A single aspartate, the only acidic residue in the site, sits beside a largely hydrophobic helical surface on the target, a fungal DUF1748-domain-containing protein. The binder is a helical minibinder of 94 residues. All structures and binding effects here are computed, and none is measured.

Target: MAFGRLFHYAFDAALLSTVLAGVRRSSGFSPDTTLISDPTARGIADKFLGVGETVFDMLQGTAVNSSYFKRDQPQPPAGSS

Starting binder: PSLEEMLAESKRELEGAAGGSLAEKLAAIGKLKFLLGIKFVMLFQELANEPPDPNLSPAENRRERERKALEIFRYAIRIIAKVQAIADKVLDNN

Predicted structure:
Amino acid sequence: MAFGRLFHYAFDAALLSTVLAGVRRSSGFSPDTTLISDPTARGIADKFLGVGETVFDMLQGTAVNSSYFKRDQPQPPAGSS
Amino acid sequence: PSLEEMLAESKRELEGAAGGSLAEKLAAIGKLKFLLGIKFVMLFQELANEPPDPNLSPAENRRERERKALEIFRYAIRIIAKVQAIADKVLDNN
């Protein structure tokens, strides 16, 4: 199996998990991992979904700070009034 | 530069990398997928920030939000699959 394919498959899995996080955050719908009876498989599923939550947050922060979004406007609490 | 312009440039870079080194191919694939991630996050964030339609009931607004979220999901899956097919061809061509 080609080494480069493993990298881009892992990247695709991260994107899919991020999209699932987006669905949950926008609509409240998410996979129900409690239906997985095997505790090892359930733990893996929970970690996979958790990766999507983390990646979503990182990309959201990147989008806010990128050149196609106007700089930090006076809404953020980072400056603490 | 807009996100759409950056995506179009990244797609052209990937297609132009077909004769390049493995490192050039992986970099182009990674850049395109990274930009897609930002696009998907922005679409979902825009949906989450939409105010409810005052002409619709709370149940209708909830149903419409679910429908829109599933449309973004469907779009994302199609684009991920399409980009994966392009990436596979670029990697296999050496």

Each round alters the reference, the best design so far. Swaps are always in the binder.

## Round 1

L26K/D88F replaces a leucine resting against target G4 and an aspartate hydrogen-bonded to target H8. Predicted stability is essentially unchanged, and the starting design remains the reference. K26 only grazes G4 and H8, F88 meets target Y9, and binder K33 loses its bond to the H8 backbone. Gains and losses may cancel.

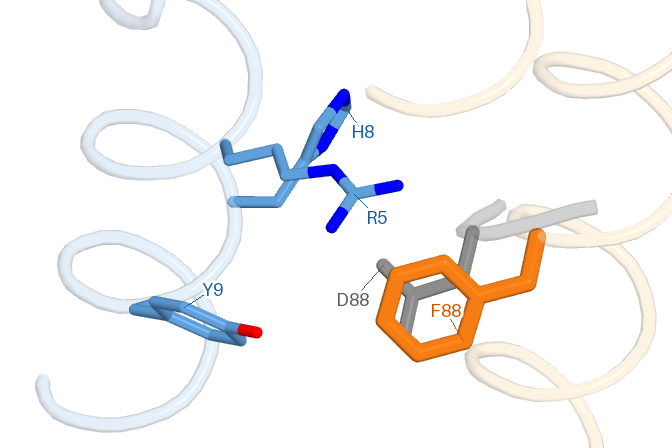
D88F with target R5, H8 and Y9, showing the old side chain in gray, the new in orange and the target in blue. Throughout, dashed lines are the polar contacts of just the one model drawn; a bond that most other predictions lack is treated as absent in the text.

## Round 2

M6Y/L26D/E66R/F73R spans all three helices. M6 touches target Y68, L26 touches G4, E66 skims S27, and F73 covers V19 and V23. The set is predicted to stabilize the complex and becomes the reference. D26 hydrogen-bonds to target H8, R66 reaches F29, and R73 keeps both valine contacts, presumably through its aliphatic stem. Y6 has no consistent partner. The new contacts could explain the gain, but no swap is isolated.

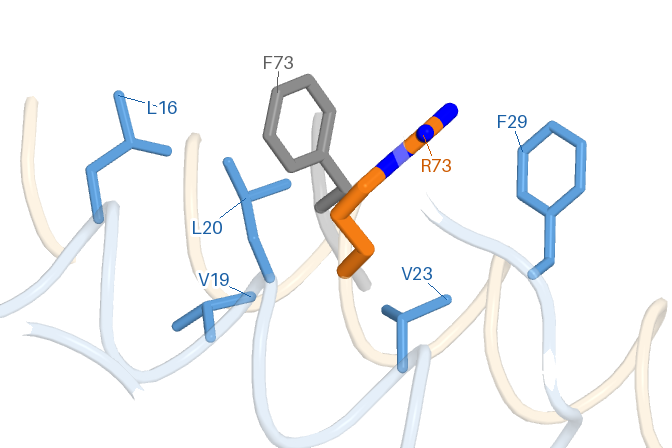
F73R beside target L16, V19, L20, V23 and F29.

## Round 3

L32Y/M42L changes two helix 2 residues: L32, with no lasting target contact, and M42, now against target F69. The pair is predicted to stabilize the complex and is carried forward. Y32 also stays clear of the target, while L42 meets A63. These contacts do not explain the improvement.

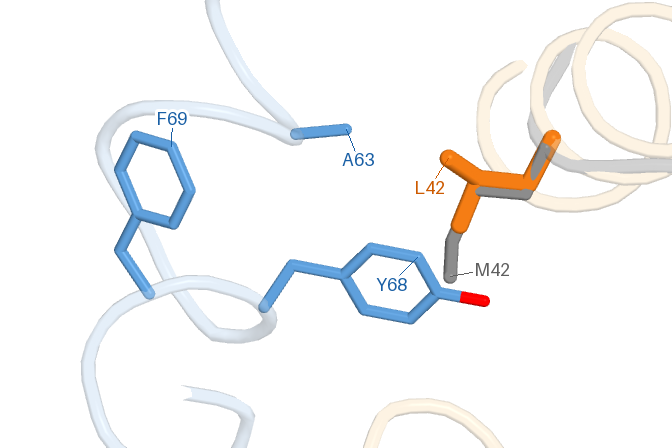
M42L near target A63, Y68 and F69.

## Round 4

K33E/F44Q alters two well-connected residues. K33 forms a salt bridge with target D12, bonds to the H8 backbone and lies along F11 and L15; F44 nestles among V19, G22, V23 and F56. Strong destabilization is predicted, so both swaps are dropped. No reliable binding arrangement emerges. Glutamate probably repels D12, and glutamine is a polar substitute in a greasy hollow.

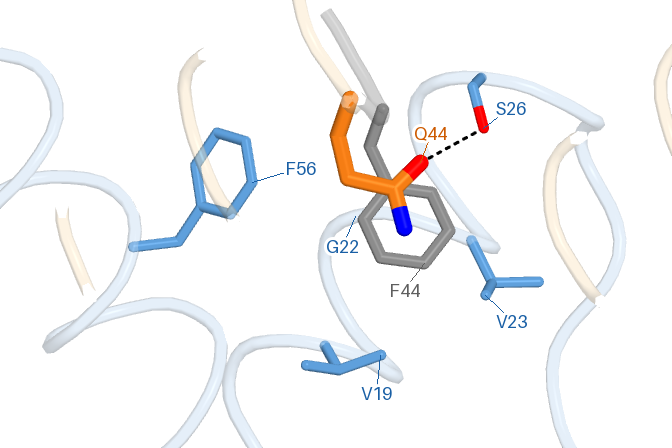
F44Q among target V19, G22, V23, S26 and F56.

## Round 5

D26H/V41F/F44A/Q45E involves the hydrogen bonds from D26 to target H8 and from Q45 to target Q60, the F44 hollow, and V41's contacts with F56, L59 and Q60. The combination is predicted to destabilize the complex severely and is discarded. The binder's placement becomes uncertain. Alanine may leave a cavity while phenylalanine crowds the space valine filled.

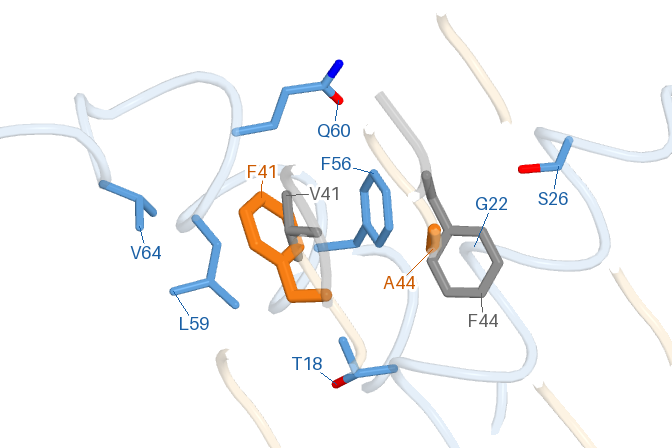
F44A and V41F with target G22, F56, L59 and Q60.

## Round 6

In L42M/L47F/A76F/D92E, the outgoing residues touch target A63, S26 and V19 and form a salt bridge with R5, respectively. A large loss of stability is predicted, and the reference stands. The model cannot settle on a docking. One suspect is F76, a big ring where alanine sits close to V19.

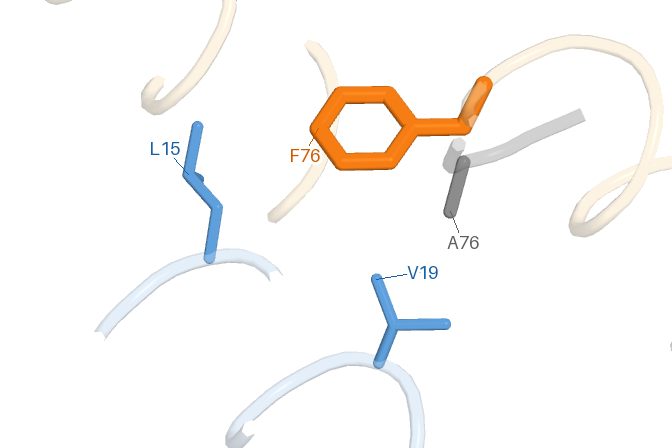
A76F facing target L15 and V19.

## Round 7

F40K/F44K/Q45N/I80F replaces both phenylalanines on target V19, the glutamine bonded to Q60, and an isoleucine against D12 and L15. These swaps are predicted to destabilize the complex greatly and are not kept. New contacts cannot be assigned with confidence. Burying two lysines against a hydrophobic surface is likely to be costly.

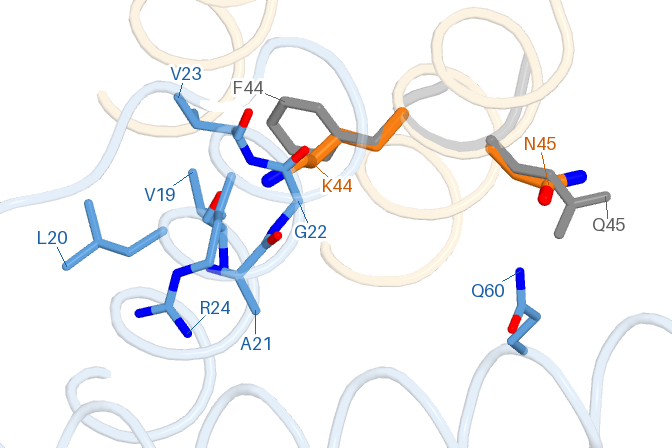
F44K and Q45N, overlaid on the reference pose, near target V19, G22, V23 and Q60.

## Round 8

Y6S/L91N removes a tyrosine with no stable target contact and a leucine lying along target R5. The prediction is a less stable complex, so neither is adopted. S6 hydrogen-bonds to target Y68, and binder L3, I38 and L42 gain contacts with Y68 or F69, but N91 scarcely reaches R5. Lost nonpolar cover on that arginine's stem may outweigh the additions.

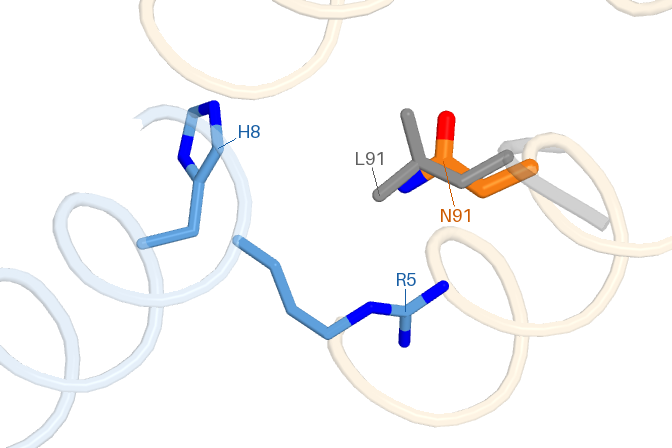
L91N next to target R5 and H8.

## Round 9

L42I/F44V puts beta-branched residues at the target A63 contact and in the hollow around G22. Together they are predicted to destabilize the complex sharply, leaving the reference in place. No dependable pose is found. Valine is hydrophobic but probably too short to span V19, V23 and F56, and both new residues are less favorable in helices.

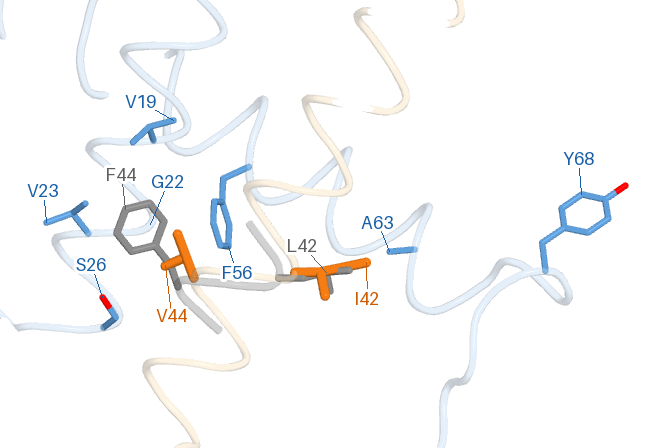
F44V and L42I with target V19, G22, V23, F56 and A63.

## Round 10

F34P/R73F/I80V/D92G affects residues that meet target L59, the V19 and V23 pair, D12 and L15, and R5, in that order. Predicted stability falls steeply, and the set is rejected. The interface is too uncertain to read. Proline likely disrupts helix 2, and glycine cannot form the R5 salt bridge. F73 is a less likely cause, since the starting design accommodates it.

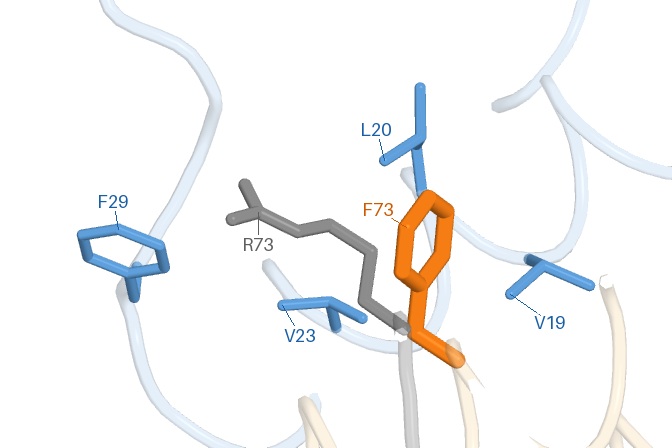
R73F beside target V19, L20, V23 and F29.

## Round 11

R73E/A76W changes neighbors on helix 3, both touching target V19, with R73 also reaching V23. The pair is predicted to destabilize the complex heavily and goes no further. E73 keeps V19 but loses V23, while W76 contacts L15 and V19. Despite its extra contact, tryptophan may wedge the helices apart, and glutamate offers less nonpolar stem than arginine.

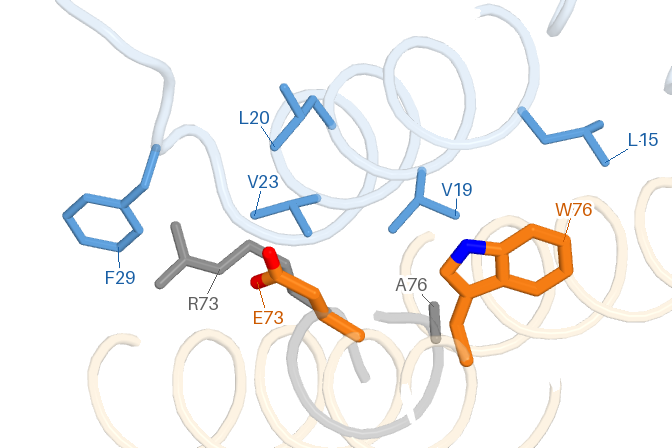
R73E and A76W with target L15, V19, L20, V23 and F29.

## Round 12

D26T/L47Y replaces the aspartate bonded to target H8 and the leucine against target S26. Major destabilization is predicted, and the reference is retained. The binder has no convincing placement. Threonine may miss the histidine, though earlier designs dock without that bond; alternatively, a ring at 47, also present in round 6, may not fit.

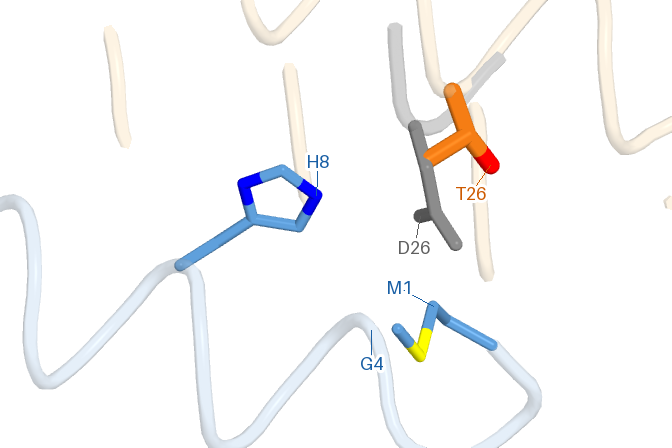
D26T, overlaid on the reference pose, near target M1, G4 and H8.

## Round 13

I29M/R66D changes the residues against target H8 and F29, respectively. The complex is predicted to be far less stable, so the swaps are set aside. Both new residues keep those partners, but binder R65 loses target S27, A69 loses V23, and L70 loses F29. This end of helix 3 seems to loosen, perhaps because aspartate is shorter and oppositely charged.

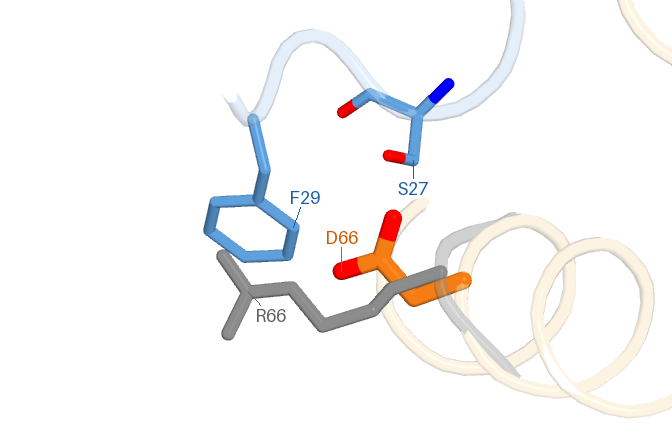
R66D near target S27 and F29.

## Round 14

P1Q/Q84R replaces the N-terminal proline, which has no regular target contact, and a glutamine against target Y9. The swaps are predicted to stabilize the complex, giving a new reference. R84 keeps Y9 and adds a salt bridge to D12, binder D88 now leans against Y9, and Q1 brushes target Y68 and K70. The added charge pair is the likeliest reason, although it is not tested alone.

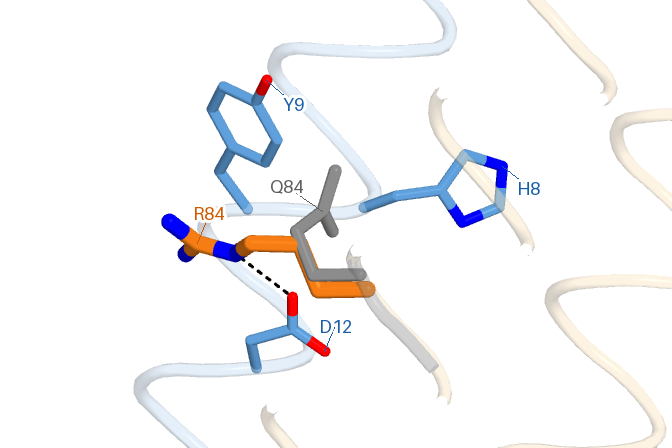
Q84R with target H8, Y9 and D12.

## Round 15

D26Y/F44W enlarges the residue bonded to target H8 and the one filling the hollow at G22. The pair is predicted to destabilize the complex drastically and is abandoned. Modelling yields no trustworthy arrangement. Tryptophan may overfill a space suited to phenylalanine, but Y26 could also be responsible.

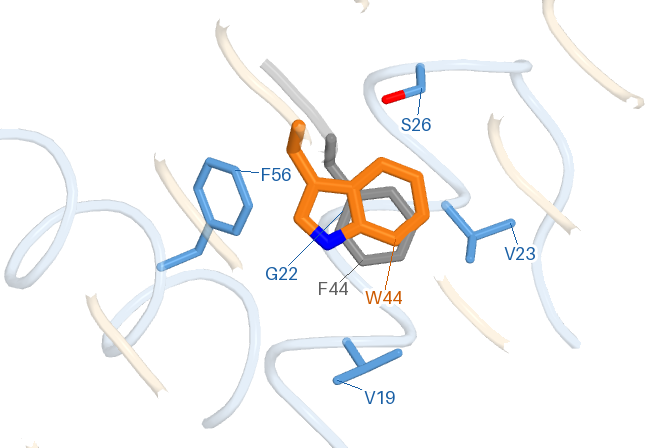
F44W among target V19, G22, V23, S26 and F56.

## Round 16

K33R/L42E replaces the lysine engaging target H8, F11, D12 and L15, and a leucine now only skimming A63. This is predicted to destabilize the complex, and the reference holds. R33 keeps all four partners, but its hydrogen bond to H8 no longer involves the backbone, and binder D88 loses target Y9. E42 remains marginal. Arginine may fit less precisely, or glutamate may dislike its nonpolar surroundings.

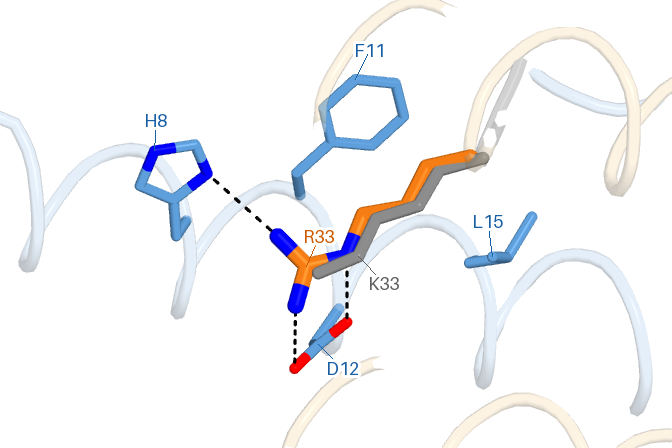
K33R with target H8, F11, D12 and L15.

## Round 17

F34Y/L42F changes the ring against target L59 and the leucine at the edge of A63. Stability is predicted to stay about level, so the reference is unchanged. Y34 keeps L59, F42 touches target A63 and Q75, and binder Q45 gains packing against Q60. Both positions apparently have spare room, with little benefit from filling it.

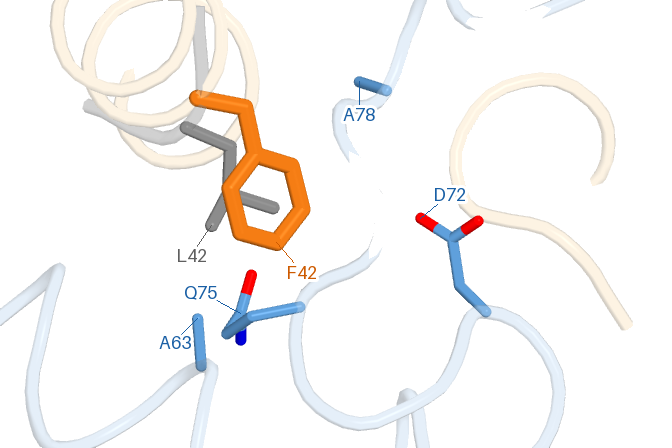
L42F near target A63, D72, Q75 and A78.

## The resulting design

The best design comes from round 14 and carries P1Q/M6Y/L26D/L32Y/M42L/E66R/F73R/Q84R. Its interface is modelled with confidence, and its complex is predicted to be much more stable than the starting one.

Final binder: QSLEEYLAESKRELEGAAGGSLAEKDAAIGKYKFLLGIKFVLLFQELANEPPDPNLSPAENRRERRRKALEIRRYAIRIIAKVRAIADKVLDNN

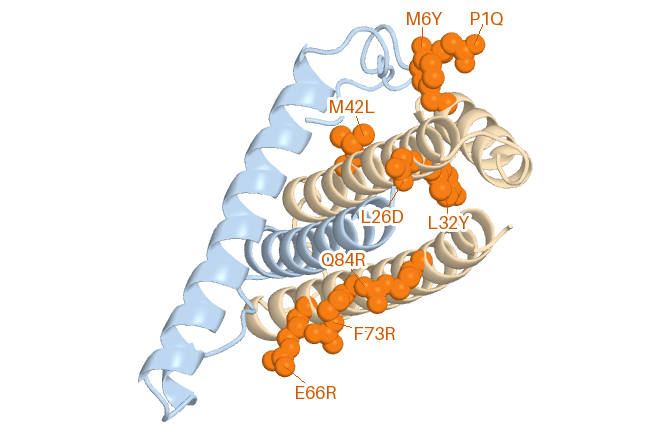
The whole final complex, with the target in pale blue, the binder in pale orange and side chains that differ from the start as orange spheres.

## What the target wants

The predictions favor a closely fitted hydrophobic center: binder F44 in the hollow formed by target V19, G22, V23 and F56, supported by F40, V41, a small A76 and I80. Every variant replacing F44 is predicted to bind far more weakly, though each also carries other swaps.

Around target D12, they favor positive charge from binder K33 and R84, with D26 bonding to target H8, D88 to Y9, and L91 and D92 meeting R5. At the other end, the long side chains of R66 and R73 suit target F29 and the valines. Binder positions 34 and 42 appear to accept some variation.

The swaps to avoid, judging from these combined changes, are acidic residues at 33, 66 or 73, large rings at 47 or 76, lysines in the hydrophobic center, and proline within helix 2.